The target is a transcriptional regulator protein from Hyphomicrobiales, or possibly one domain of it.

Target sequence: MAEGQTIGDRVKAIRIDLGMSQQDIADRLGMSLRAWQKMERDEGTPSGETLLLFEKLGINPGWVLAGLGPKLMYEEPAIQVPQGVDVVLFQRVGDTVQTVFIECKQRPPQRALLAETANFYNELLSLVTDVRDEAVVEALIPVVRSRFKERLAKAEPGTGKRSAS

Starting binder sequence: SSPEEVYRRLARLPNSQLRIYAEVVRLLMRYGKFSLEEALEIIAIIIDAGMNNEEIFAYVRRAVRRRQRELRRRSGLRGR

This is the structural model for those sequences.
Amino acid sequence: MAEGQTIGDRVKAIRIDLGMSQQDIADRLGMSLRAWQKMERDEGTPSGETLLLFEKLGINPGWVLAGLGPKLMYEEPAIQVPQGVDVVLFQRVGDTVQTVFIECKQRPPQRALLAETANFYNELLSLVTDVRDEAVVEALIPVVRSRFKERLAKAEPGTGKRSAS
Amino acid sequence: SSPEEVYRRLARLPNSQLRIYAEVVRLLMRYGKFSLEEALEIIAIIIDAGMNNEEIFAYVRRAVRRRQRELRRRSGLRGR
Repeated sequence: MAEGQTIGDRVKAIRIDLGMSQQDIADRLGMSLRAWQKMERDEGTPSGETLLLFEKLGINPGWVLAGLGPKLMYEEPAIQVPQGVDVVLFQRVGDTVQTVFIECKQRPPQRALLAETANFYNELLSLVTDVRDEAVVEALIPVVRSRFKERLAKAEPGTGKRSAS
Repeated sequence: SSPEEVYRRLARLPNSQLRIYAEVVRLLMRYGKFSLEEALEIIAIIIDAGMNNEEIFAYVRRAVRRRQRELRRRSGLRGR
């Protein structure tokens, strides 16, 4: 093993611990063989999208990126209970969306309120590898809120047509 | 500097980079025992410095390791 562990050294170590070829692990993660091989050679740092793929095998992205924590988060990640909507989080997102509409002095129809609540919720799911990580969810809700509020502020309610760019 | 300012700066990032910062928060709070406010302060430093992802995680690793040593020293002082 090379001195001073690199990200490539650590992803290779995980693959070897799992007993997989480069092709096997790329297939299981849903990434190309070339992309996996580049990562093992330290040709670029894993993207945020790549971090989400690690969840499929329970790979700890913190260990890969920074050498912190265990290599694998779970011994047997295949025993995950199917998830439906997290009702508590969804209700909280709905409250947040309603508050933003009020702050922007807009009164959406119920259908639009529900659509925006769903959009916000789905955006959170796309950013978080594990919604059970309350600290990360708490940090991201204000970020998504800021994006939503900015988008509403740029939309022009009322009689005028949008300015063409 | 304020948490709200940090949130606005994060909101402007592409999703790929925002996912990187989500992992930074996770590492700082889970392994470094930083509060969310402390984690946001560290994120502000990272953003102001213009760090690339390799630099980000090297910085985070050092911050976490320093905090872990500090916490061990506090525990050891009580025992001996």

All structures and binding outcomes here are computed predictions, with no measurements behind them.

Is L13I/R26F/V64T a gain-of-affinity combination? No, predicted affinity drops sharply. In the starting binder, the backbone of loop residue Leu13 hydrogen-bonds to target Arg147. Arg26, in helix 2, hydrogen-bonds to target Asn60 and rests against Asp133 and Val136, while Val64, in helix 4, meets target Leu68. The variant has no reliable bound model. Phenylalanine cannot make arginine's hydrogen bond, but any of the replacements could be responsible.

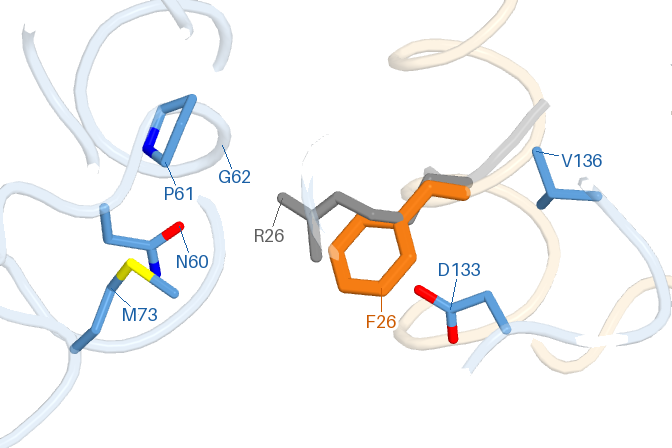
R26F near target Asn60, Asp133 and Val136, with the old side chain in gray, the new one in orange and target residues in blue. Each close-up shows one of several predicted models, with close polar atoms joined by dashes; the discussion ignores those that don't recur across predictions.

Gain, loss or no change from E54N? Essentially no change is predicted. Binder Glu54, in helix 4, only grazes target Thr45, and the neutral asparagine grazes Thr45 and Ile7. The charge seems to matter little at this edge, and the starting binder remains the working design.

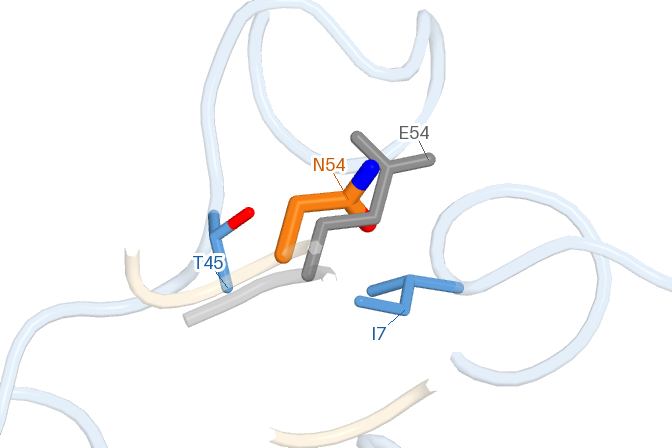
E54N with target Ile7 and Thr45.

What is the call on L27N: keep, cut or indifferent? Keep; predicted binding improves. Binder Leu27, in helix 2, lies against target Gly62 and Leu68. The smaller, polar asparagine retains only Leu68, while binder Leu36 picks up target Glu138. These contacts do not clearly explain the gain. Asn27 enters the working design.

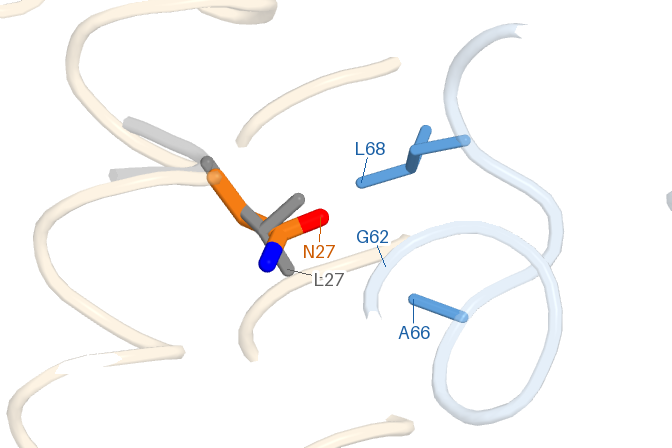
L27N with target Gly62, Ala66 and Leu68.

Does binding rise after M29R? Yes, it is predicted to rise. Binder Met29, in helix 2, simply rests on target Ala135. Arginine preserves that contact, hydrogen-bonds to the Ala135 backbone and forms a salt bridge with target Glu138. Its long stem apparently does methionine's job while its positive tip reaches polar partners that methionine cannot use. Arg29 is carried forward.

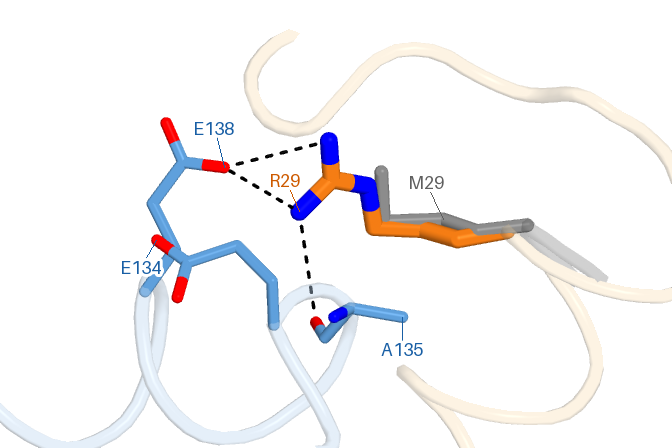
M29R with target Glu134, Ala135 and Glu138.

Which direction does affinity move with R8E? Nowhere; predicted affinity stays about where it was. Position 8, in the binder's helix 1, just brushes target Ser146 with either side chain, and an added contact between binder Arg19 and target Glu49 brings no evident benefit. Tolerance of a charge reversal suggests a peripheral position. Arg8 stays.

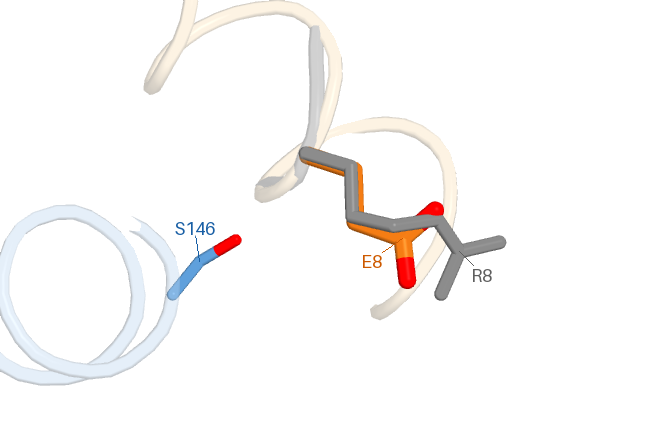
R8E beside target Ser146.

True or false: N27V would cost the binder some of its binding? False; binding is retained in the prediction. Binder Asn27 sits against target Leu68, whereas the short, branched valine only skims Leu68 and Gly62. Close packing here appears dispensable, and the working design keeps Asn27.

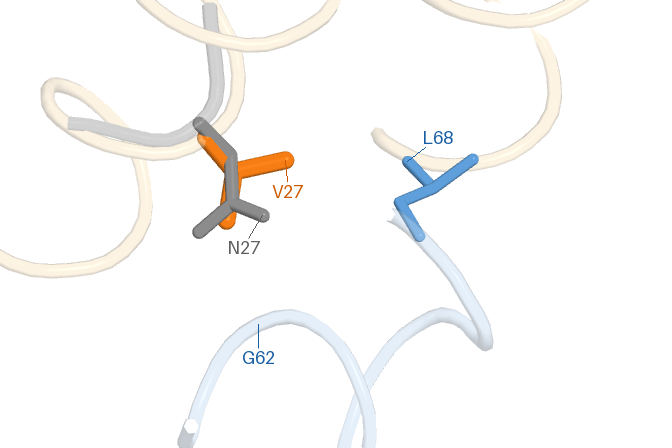
N27V with target Gly62 and Leu68.

Does L18K/R26N/R65N improve affinity? No, it greatly reduces predicted affinity. Binder Leu18, in helix 2, nestles among target Leu127, Leu140 and Val143. Arg26 now leans on target Val136, and Arg65, in helix 4, hydrogen-bonds to the backbone of target Gly67. No dependable complex emerges after the replacements. Burying lysine's charge in a hydrophobic patch is a plausible cause, although shortening the arginines may also contribute.

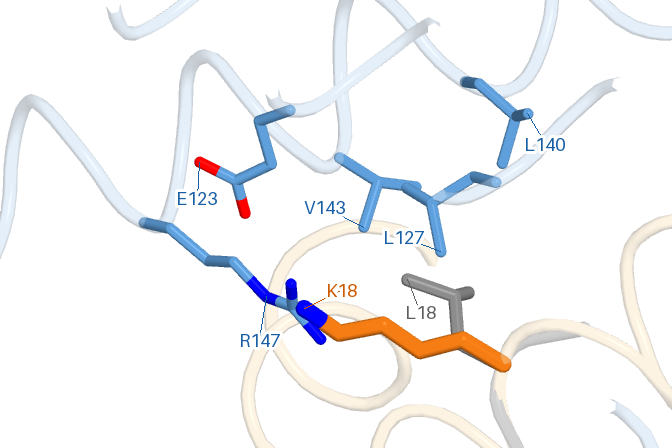
L18K, with the variant overlaid on the earlier design's pose, among target Leu127, Leu140, Val143 and Arg147.

Is N27L a gain, a loss or no change? No appreciable change is predicted. Restoring the binder's original leucine recovers contact with target Gly62 alongside Leu68. With Arg29 present, leucine, valine and asparagine all fare alike, so asparagine's earlier advantage may depend on context or be less firm than it looked. Asn27 stays.

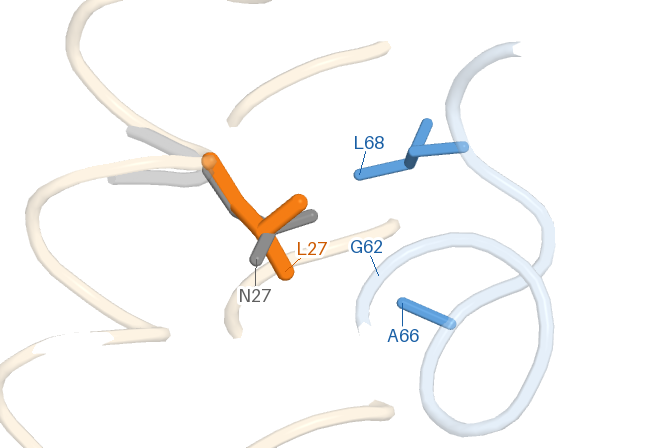
N27L with target Gly62, Ala66 and Leu68.

Keep, cut or indifferent on N15D? Indifferent; predicted binding is flat. Binder Asn15, early in helix 2, touches target Leu127 and hydrogen-bonds to Arg147. Aspartate holds on to Leu127 and makes a salt bridge with Arg147, but also brings its negative charge near target Glu123. Attraction and repulsion may cancel, and Asn15 is retained.

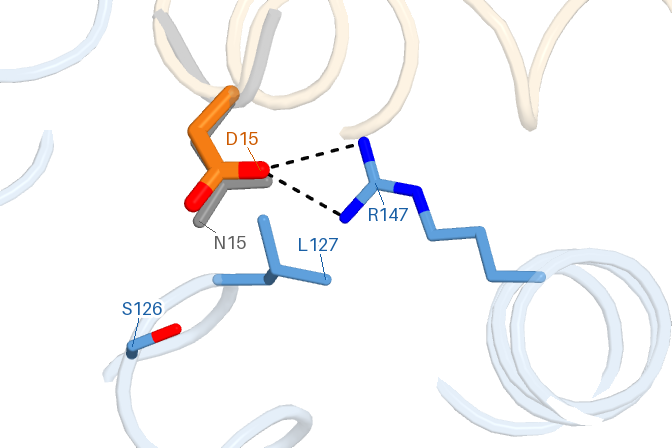
N15D with target Ser126, Leu127 and Arg147.

Does binding go up after L13N/E54D/V60P? No, it falls steeply in the prediction. In the working design, the Leu13 backbone bonds to target Arg147, Glu54 lies against target Thr45, and Val60 lightly touches target Leu68. The variant cannot be placed on the target with confidence. Proline lacks the backbone hydrogen a helix needs and could distort helix 4, but its effect cannot be separated from the others.

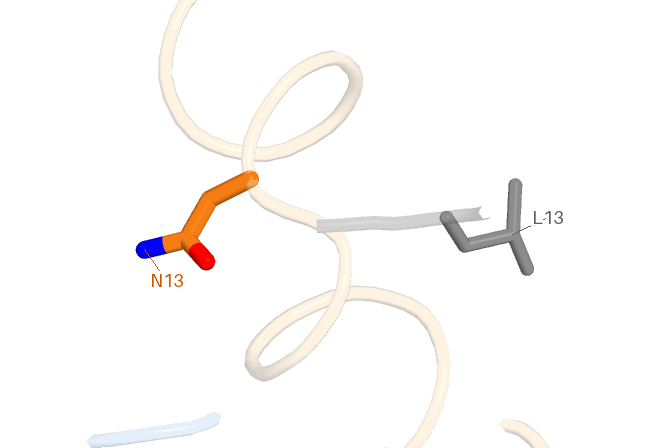
L13N, with the variant overlaid on the earlier design's pose and no target residue near enough to draw.

Which way does L18Q move affinity? Far downward, by prediction. Binder Leu18 fits against target Leu127, Leu140 and Val143, and with glutamine there is no trustworthy bound arrangement. This replacement comes alone, so it singles out position 18. Glutamine is similar in size, which suggests that the trouble is its polar amide, poorly served by hydrophobic neighbours. Leu18 stays.

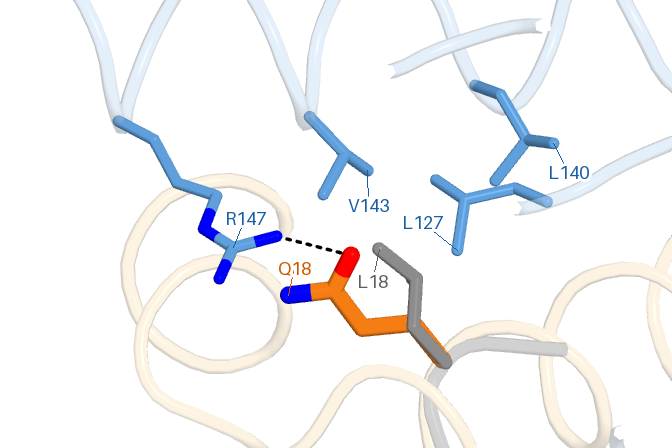
L18Q with target Leu127, Leu140, Val143 and Arg147.

True or false: L18A/V64L/R65N would weaken binding? True; much of the predicted binding is lost. The replacements affect binder Leu18 in its hydrophobic patch, Val64 against target Leu68, and Arg65 at the target's Gly67 backbone, and no convincing complex results. Alanine is nonpolar but probably too small to fill leucine's place. That fits the other losses at position 18, though the accompanying replacements leave the cause open.

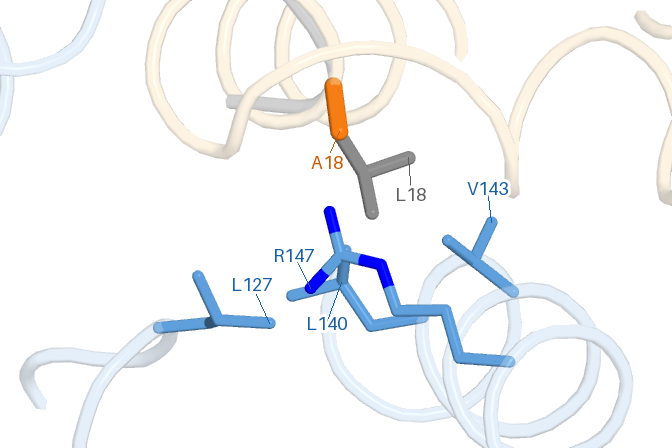
L18A with target Leu127, Leu140, Val143 and Arg147.

Is A11G a gain-of-affinity replacement? No, predicted affinity is about unchanged. Binder Ala11, in helix 1, touches target Ser146 and hydrogen-bonds through its backbone to Arg147. Glycine gives up the Ser146 contact but keeps that bond, which needs no side chain. Binder Arg65 also loses its bond to target Gly67 at no evident cost. Ala11 remains.

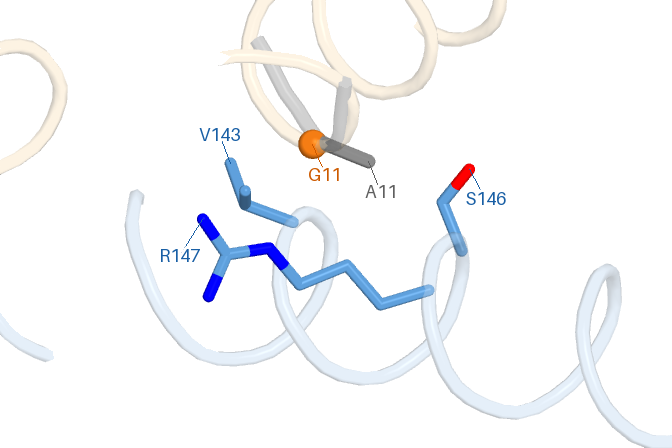
A11G with target Val143, Ser146 and Arg147.

Gain, loss or no change from R26I? A predicted loss. Both side chains meet target Val136, but with isoleucine, binder Arg29 loses its hydrogen bond to the target's Ala135 backbone. The shorter, branched residue may seat helix 2 differently, and it removes a positive charge near target Asp133. The working design keeps Arg26.

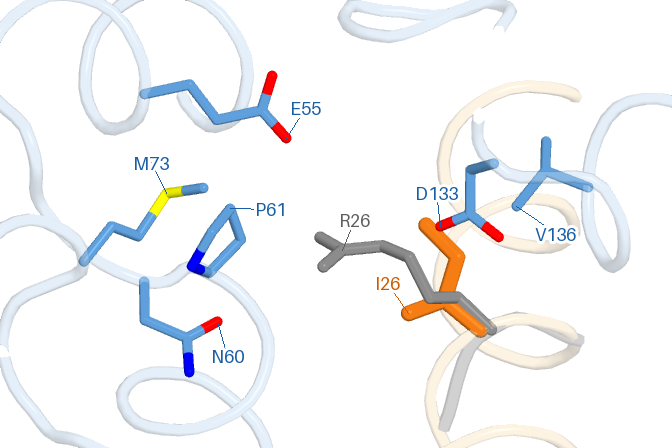
R26I with target Asn60, Asp133 and Val136.

What is the call on S16R/F57Y/V64M? Keep; modelled binding improves. In the binder's helix 2, Ser16 grazes target Gly48 and its arginine replacement grazes Leu52. In helix 4, Phe57 rests on target Leu65 and Ala66, whereas tyrosine spans Gly48, Leu51 and Leu65. Met64 maintains valine's contact with target Leu68.

Elsewhere, binder Glu23 and Arg26 gain contact with target Glu55 and Asp133, respectively. Binder Val25 loosens from target Ala139, Arg65 lets go of target Gly67, and Arg61 no longer sits near the like charge of target Arg10. Tyrosine's broader packing may help, but no replacement can be credited individually. All three join the working design.

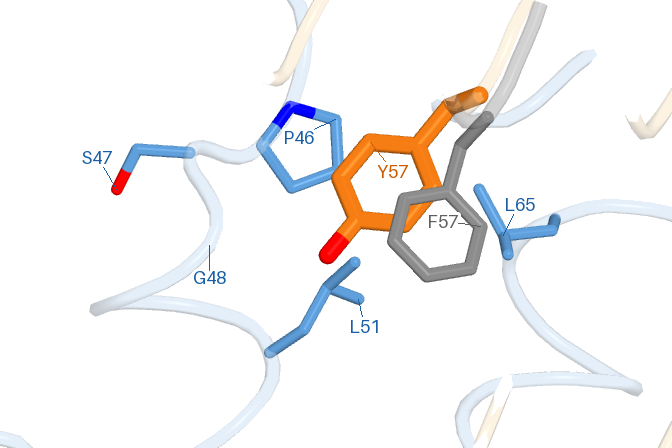
F57Y, with the old binder overlaid on the new pose, near target Gly48, Leu51 and Leu65.

Does binding rise after V25A? No, it is predicted to fall sharply. Binder Val25, in helix 2, only lightly touches target Ala135 and Ala139, and alanine makes no lasting contact. Binder Arg29 also loses both its packing and its hydrogen bond at target Ala135. Valine's bulk may therefore support the neighbouring interactions more than its own faint contacts suggest. Val25 stays.

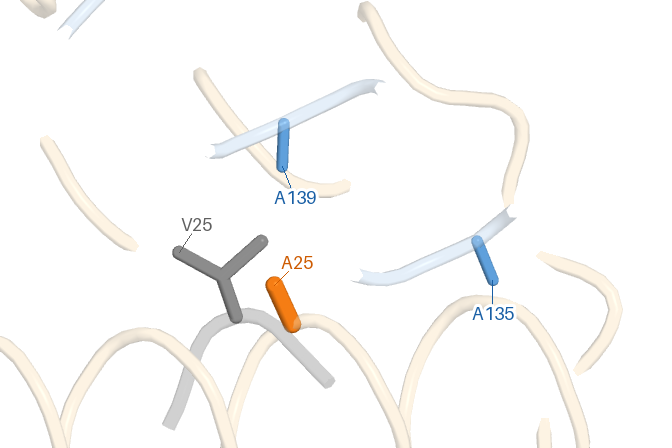
V25A with target Ala135 and Ala139.

The best design overall carries S16R/L27N/M29R/F57Y/V64M. It is predicted to bind far better than the starting binder, with a confidently modelled interface.

Final binder sequence: SSPEEVYRRLARLPNRQLRIYAEVVRNLRRYGKFSLEEALEIIAIIIDAGMNNEEIYAYVRRAMRRRQRELRRRSGLRGR

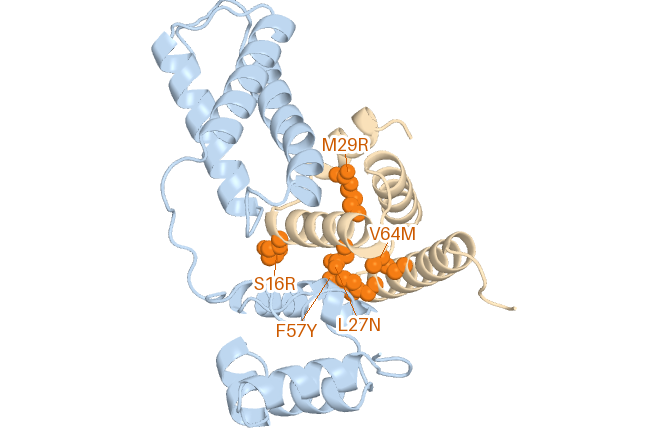
The whole final complex, with the target in pale blue, the binder in pale orange and side chains that differ from the start as orange spheres.

What does this target want from a binder? The predictions favor an interface built on helix 2, with a leucine-sized hydrophobic side chain at binder position 18 against target Leu127, Leu140 and Val143. They favor valine over alanine at 25, and long, positive side chains at 26 and 29, where arginines pair with target Asp133 and Glu138 in the final model.

In helix 4, they favor Tyr57 across target Gly48, Leu51 and Leu65, and Met64 on Leu68, though only as a set with Arg16. The binder's backbone at 11 and 13 and its Asn15 side chain engage target Arg147. Binder positions 8, 11, 15, 27 and 54 tolerate the alternatives tried singly. The predictions argue most clearly against a polar residue at 18, less bulk at 25 and isoleucine at 26, and more tentatively against shrinking 18 or putting proline inside helix 4.